Engineer: The target is a Spore coat protein U/FanG domain-containing protein from Sphingomonas, with this sequence: MSCCAQSWELPMAINNMRVQFALASALGLTAFVGLPASAQSTGTTIAANAEVTESCVVTSTALQFGGADVTDGAAHAGTGGLDVMCTSGTAWTATADVGTGANATMALRGMTSTGGGGQKLNYVLYNDNTTTSPWGDGTAGSSPITGTGTGVVVPIVLAGSIPLGQTNAPAGTYADVVQVTVNY

The starting design is a 94-residue minibinder: MSPEAELLILRSMKVVELALENQKKRGAEADFMRKVKIKQLRQYLEELEEFAPEPAREMLSLLNRYAKSSPDDPKNVEILKEIYEKLEYLRDNN

A model of the two together, with the target as the first chain:
Amino acid sequence: MSCCAQSWELPMAINNMRVQFALASALGLTAFVGLPASAQSTGTTIAANAEVTESCVVTSTALQFGGADVTDGAAHAGTGGLDVMCTSGTAWTATADVGTGANATMALRGMTSTGGGGQKLNYVLYNDNTTTSPWGDGTAGSSPITGTGTGVVVPIVLAGSIPLGQTNAPAGTYADVVQVTVNY
Amino acid sequence: MSPEAELLILRSMKVVELALENQKKRGAEADFMRKVKIKQLRQYLEELEEFAPEPAREMLSLLNRYAKSSPDDPKNVEILKEIYEKLEYLRDNN
């Protein structure tokens, strides 16, 4: 306990080895048969300090409905994804805005015709945790998506619906942009 | 395994979890969400086939049986659990 913990003279470590060797030599040339040479050492510690900051990265895959026959009396499914990676243990919340459709709400969003005529095709964007709640910010009956970071990508599956009966939507392509915010 | 295949496996497992929860429900909304989960899972398993052809084809065959069954068929839970177990095996053994 005593000598190694309480003597911190670095410049003497090599000299101690020489002294130990010299002592062994001074004793050892005559039938000196058993005394092992003692090594001396000295040591210290270096503290290492860091702080890991909380961080999240998010990417998405588009919500895709594909082709939809608006006259067939059925709702049409859309599928998409959200990939969230946050530092392990970081609680996070993902919110979605109403998108860009005219008069959109969290409960009923609108895609707009890409042909420039302003035509609208309504859709619902669901919170994907079990069923049917609209994904949003917690207002107007919507729910955010929540989780806790694991240090690896956590894929979130997204669902949407084009409600039946939109027979006034002309043929063409429709698009919307929904802003997603991950708070942590 | 590749990062793309790992994400497809994890996404597929999440869809199956949600499909199992949806099996506890009845009615028009549950029937619609069943169709959503079938569409989601088919897309992921078809993409997974590029990385793990035989397991993906086995799971697609199971998914086709699930898709053809009635919504209240008691075997639906067994089929979905079998898909989940195959995904879990693929995740853990690569």

How does it sit?

Analyst: Two binder helices lie against the target's strands and nearby loops. On the first, Arg11 forms a salt bridge with target Asp83, while its neighbours cover target Pro155 and Val157. On the second, Phe32 and Val36 rest around target Ala77, and Lys39, Gln40 and Gln43 supply hydrogen bonds. Every structure and binding outcome here is a prediction, untested by experiment.

Engineer: The first step is Lys39→Pro. The lysine hydrogen-bonds to the backbone of target Phe65 and Ala77 and leans on Thr79. Does this replacement improve the predicted fit?

Analyst: No, predicted binding worsens sharply, and the binder has no reliable placement. Proline cannot make those bonds and probably distorts the helix too.

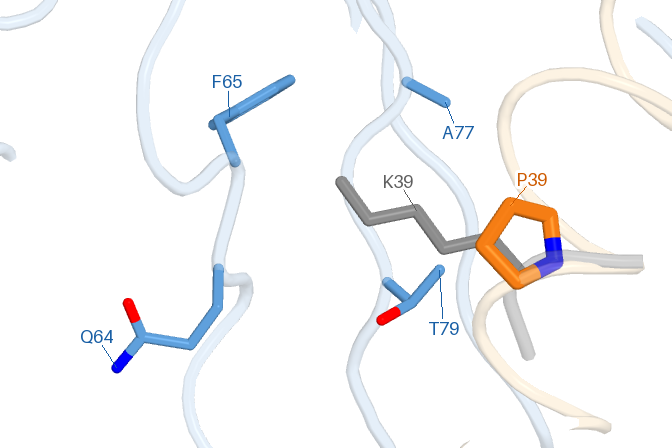
Lys39→Pro laid onto the earlier pose, with the old side chain gray, the new one orange, and target Gln64, Phe65, Ala77 and Thr79 blue. Here and below, any dashes link polar atoms that lie close in one sampled model; the description keeps to bonds found in a majority of the models.

Engineer: Binder Arg11 pairs with target Asp83 and lies against Pro155. True or false: Arg11→Ile is predicted to favor binding over the incumbent, still the starting design.

Analyst: False; it is strongly disfavored, and no dependable pose emerges. Isoleucine has neither the charge nor the reach for the salt bridge, which likely helps anchor this helix.

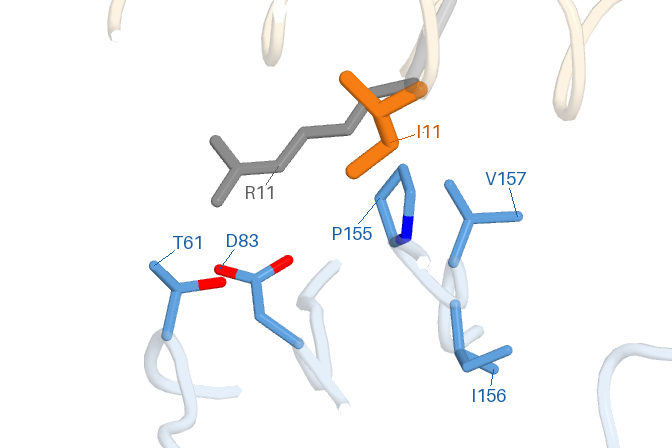
Arg11→Ile laid onto the earlier pose, near target Thr61, Asp83 and Pro155.

Engineer: Binder Leu7 only grazes target Val153. Does Leu7→Asp weaken or strengthen the modelled grip?

Analyst: It weakens it greatly, leaving the binder's position uncertain. So light a contact doesn't explain that. Perhaps a negative charge is unwelcome near target Val153 and Asp83.

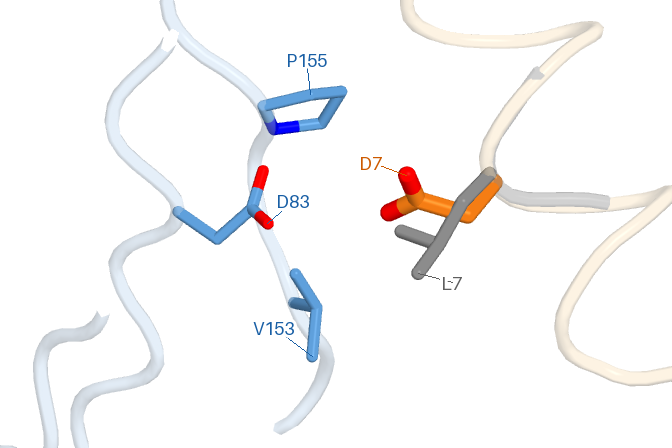
Leu7→Asp laid onto the earlier pose, near target Asp83, Val153 and Pro155.

Engineer: Binder Leu10 rests on target Pro155. Does Leu10→Met make it a less effective binder in the prediction?

Analyst: No, about equally effective. Methionine keeps that contact, and binder Lys39 gains packing against target Ala77. The similarly sized nonpolar chains seem interchangeable here, and the incumbent stays.

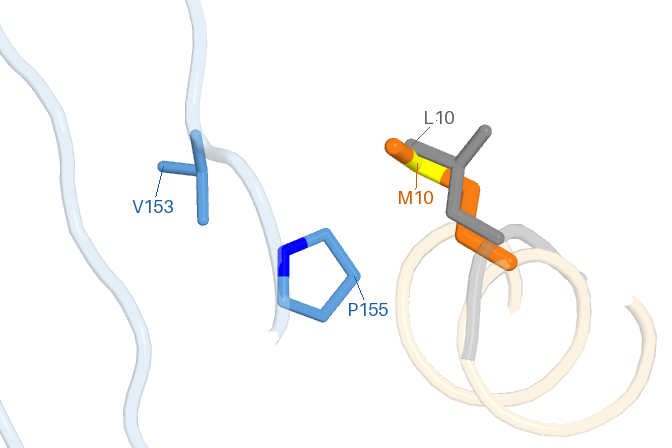
Leu10→Met beside target Val153 and Pro155.

Engineer: Binder Lys14 lies against target Val157. Does Lys14→Phe improve predicted complementarity?

Analyst: No, computed binding is far worse, with no trustworthy pose. Lysine's flexible stem can cover valine while its charge stays in water, whereas a rigid ring may not fit.

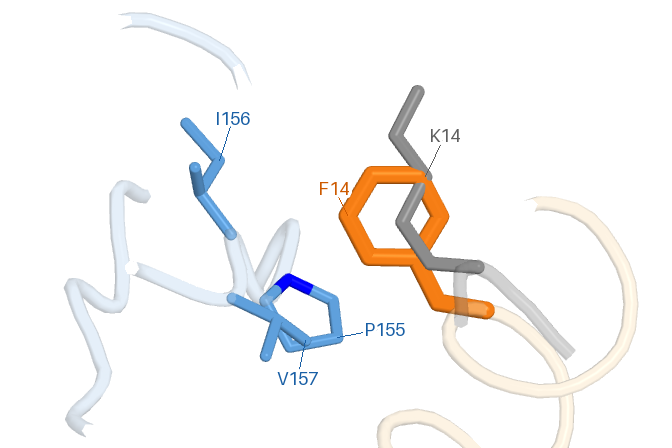
Lys14→Phe with target Pro155, Ile156 and Val157.

Engineer: Lys39→Val returns to the lysine that bonds to the backbone of target Phe65 and Ala77. True or false: the prediction favors it.

Analyst: False; predicted binding falls, and valine finds no consistent contact with the target. Since both valine and proline lose ground, lysine's reach and hydrogen bonds probably matter in themselves.

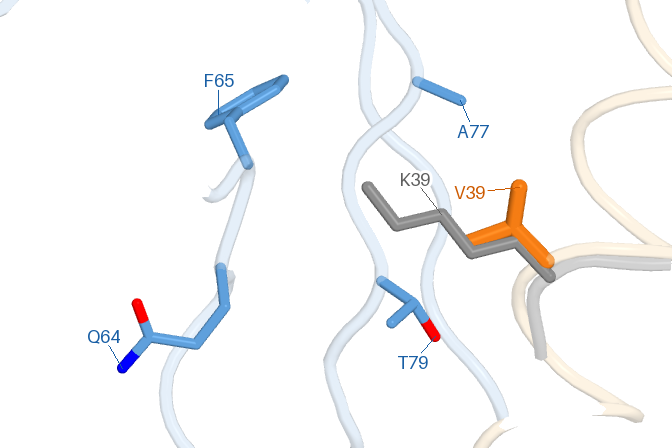
Lys39→Val with target Gln64, Phe65, Ala77 and Thr79.

Engineer: Binder Phe32 nestles against target Ala75, His76, Ala77 and Ser161. Does Phe32→Ala loosen or tighten the predicted grip?

Analyst: It loosens it severely, and the binder cannot be placed with confidence. A methyl group presumably leaves most of that broad patch uncovered.

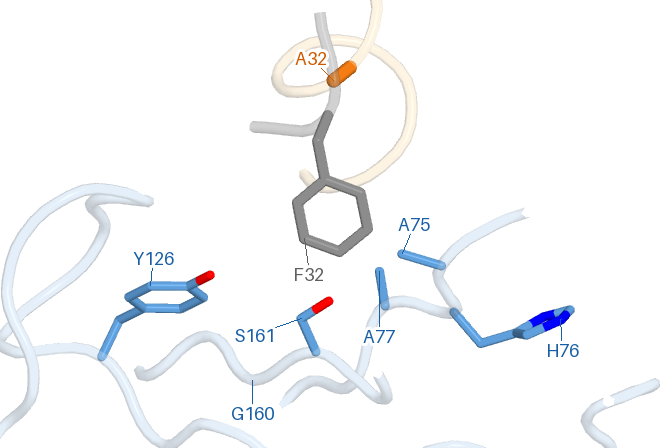
Phe32→Ala with target Ala75, His76, Ala77, Tyr126 and Ser161.

Engineer: Binder Gln40 touches target Thr79 and hydrogen-bonds to the backbone of Leu158. Is Gln40→Ala expected to make the binder less effective?

Analyst: No, more effective, and this becomes the incumbent. Alanine keeps the Thr79 contact without the hydrogen bond. Binder Leu18 now meets target Val157, and binder Glu29 bonds to the backbone of target Thr131. Binder Leu10, Phe32 and Val36 lose their packing against target Pro155, Ala75 and Ala77, respectively. The smaller side chain may let the helices settle more comfortably.

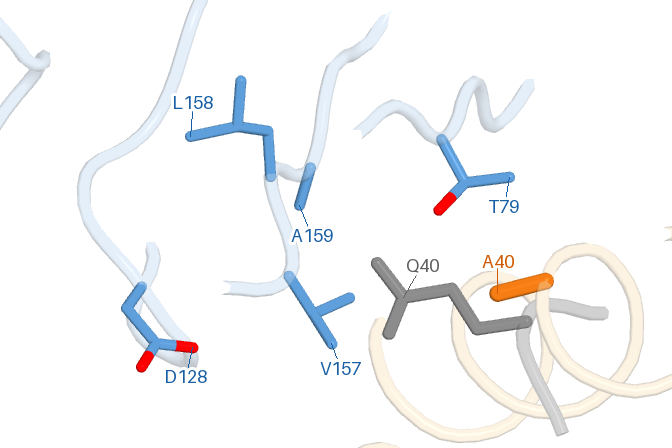
Gln40→Ala with target Thr79, Val157, Leu158 and Ala159.

Engineer: Binder Lys37 just brushes target Asn129. Does Lys37→Tyr improve the modelled fit?

Analyst: Yes, predicted binding improves, and Tyr37 joins Ala40 in the incumbent. Tyrosine lies against target Val157, though binder Met33 loses contact with target Thr130. Covering the nonpolar valine with a ring probably accounts for the gain.

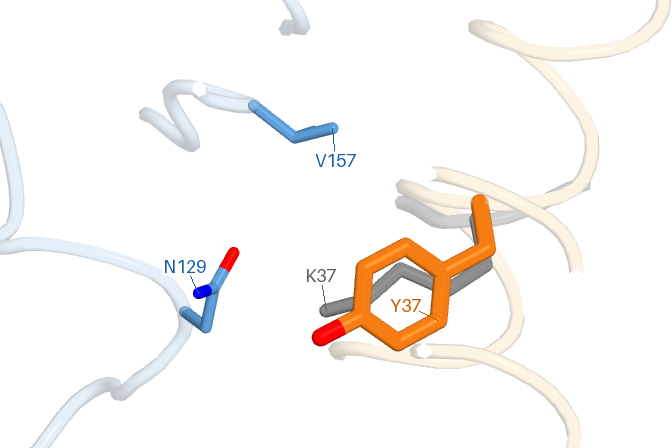
Lys37→Tyr beside target Asn129 and Val157.

Engineer: Binder Lys35 has only glancing contact with target Ala77. True or false: Lys35→Glu favors predicted binding.

Analyst: False; it is essentially unaffected, so the incumbent stands. Glutamate skims Ala77 too, while binder Glu29 loses a hydrogen bond to target Thr130. Tolerance of a charge reversal suggests this position mostly faces water.

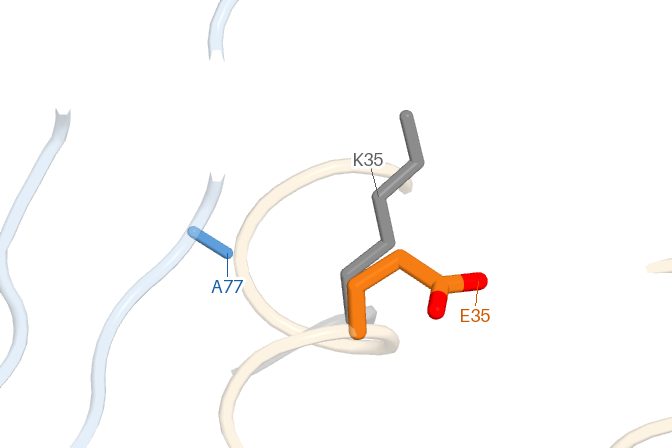
Lys35→Glu beside target Ala77.

Engineer: Binder Met33 sits against target Asn129, Thr131 and Ala159. Does Met33→Leu weaken or strengthen the computed grip?

Analyst: Neither, and methionine stays. The shorter leucine reaches those residues only lightly, so close packing here seems to contribute little.

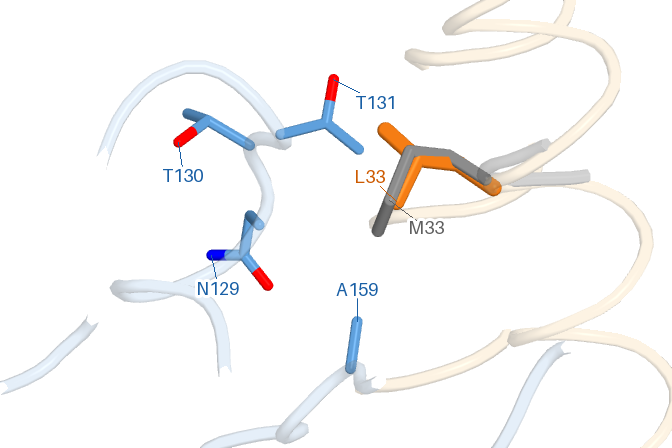
Met33→Leu with target Asn129, Thr130, Thr131 and Ala159.

Engineer: Binder Ala40 rests on target Thr79. Does Ala40→Arg make predicted binding less effective?

Analyst: Yes, less effective. Arginine touches target Thr79, Gly80 and Val157 and bonds to the Gly80 backbone, while binder Leu10 gains target Val153 and Pro155. However, binder Lys39 loses its bond to the backbone of target Phe65. The added bulk may shift the helix, trading a valuable interaction for lesser ones.

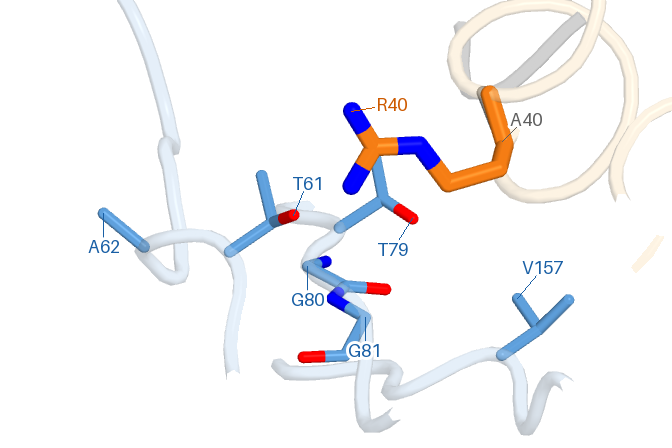
Ala40→Arg with target Thr79, Gly80 and Val157.

Engineer: In the incumbent, binder Gln43 scarcely reaches target Thr79. Does Gln43→Arg improve predicted complementarity?

Analyst: Yes, modelled binding improves, and Arg43 is carried forward with Tyr37 and Ala40. It lies along target Thr61 and hydrogen-bonds to the backbone of target Ala62 and Thr79. Binder Arg11 also gains a bond to target Thr61. Arginine's length and multiple donors likely let it reach carbonyls that glutamine cannot.

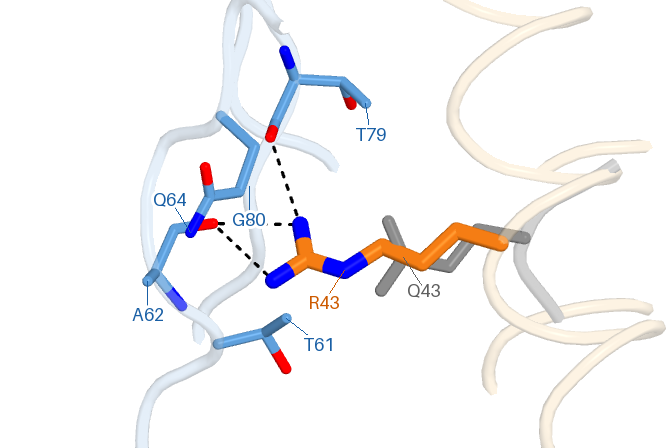
Gln43→Arg with target Thr61, Ala62 and Thr79.

Engineer: Ala40→His replaces the alanine against target Thr79. True or false: it is predicted to favor binding over the new incumbent.

Analyst: False; it is heavily disfavored. Histidine contacts target Thr79 and Val157 and bonds to the backbone of Gly80 and Leu158. Binder Glu29 and Met33 gain target Thr130, and binder Tyr37 leaves target Val157 for the backbone of Asn129. Binder Lys14 and Phe32 lose target Pro155 and Tyr126, respectively. Making room for the ring appears to disturb packing across both helices.

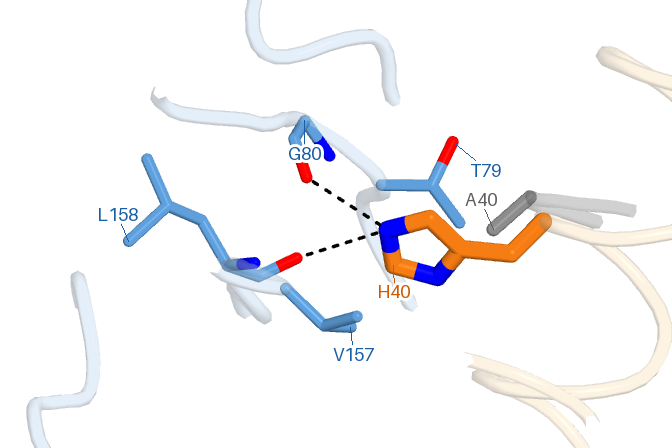
Ala40→His with target Thr79, Gly80, Val157 and Leu158.

Engineer: And Ala40→Glu, at that same contact with target Thr79? Is the expected grip weaker or stronger?

Analyst: Much weaker. Glutamate still touches Thr79, as binder Lys39 now does, but binder Arg11 loses its bond to target Thr61. Those changes hardly explain so large a drop. Confining an unpaired charge against the strands may be the cost.

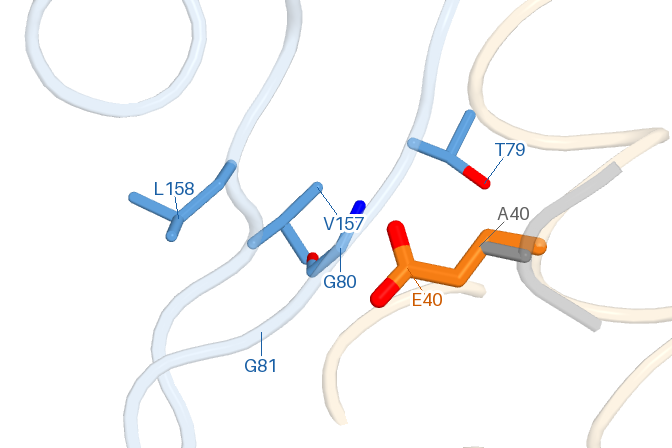
Ala40→Glu with target Thr79, Gly80, Val157 and Leu158.

Engineer: Binder Val36 sits on target Ala159. Does Val36→Thr leave the binder less effective in the prediction?

Analyst: Yes, less effective. Threonine keeps that contact, but binder Phe32 and Tyr37 lose target Tyr126 and Val157, respectively. Its shape resembles valine's, so the hydroxyl probably suits this nonpolar spot poorly.

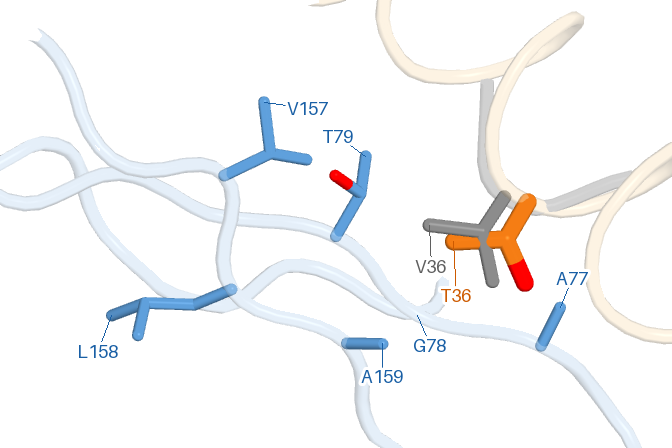
Val36→Thr with target Ala77, Val157 and Ala159.

Engineer: Binder Leu10 now only skims target Pro155. Does Leu10→Phe improve the computed fit?

Analyst: No, predicted binding worsens. Phenylalanine makes the same faint contact, so the contacts offer no explanation. A rigid ring may be harder to accommodate than leucine or methionine.

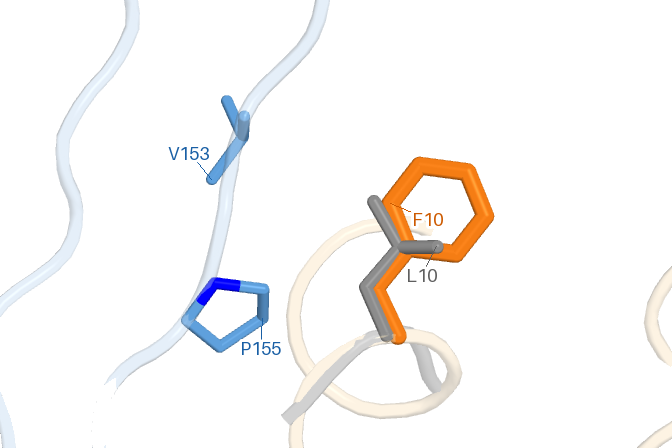
Leu10→Phe beside target Val153 and Pro155.

Engineer: Which design is best overall?

Analyst: The one carrying Lys37→Tyr/Gln40→Ala/Gln43→Arg, which is predicted to bind far better than the start and has a confidently modelled interface: MSPEAELLILRSMKVVELALENQKKRGAEADFMRKVYIKALRRYLEELEEFAPEPAREMLSLLNRYAKSSPDDPKNVEILKEIYEKLEYLRDNN

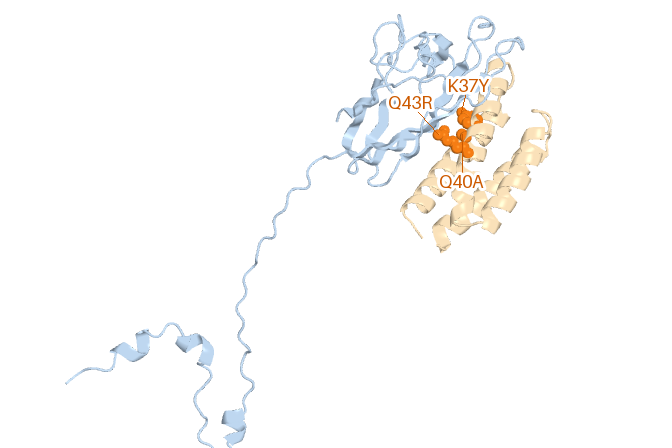
The final complex, with the target pale blue, the binder pale orange, and the side chains from Lys37→Tyr/Gln40→Ala/Gln43→Arg as orange spheres.

Engineer: What does this target want from a binder?

Analyst: The predictions favor long, positively charged side chains where they have partners: binder Arg11 at target Asp83, binder Lys39 at the backbone of target Phe65 and Ala77, and binder Arg43 at the backbone of target Ala62 and Thr79. They also favor aromatic or nonpolar cover, with binder Phe32 around target Ala77, binder Val36 on target Ala159, and binder Tyr37 on target Val157. Binder position 40, facing target Thr79, does best with a small alanine, even though some larger residues add hydrogen bonds.

On the binder, methionine at 10, leucine at 33 and glutamate at 35 are tolerated. The predictions argue against bulk or charge at 40, phenylalanine at 10 or 14, aspartate at 7, threonine at 36, and giving up Arg11, Phe32 or Lys39.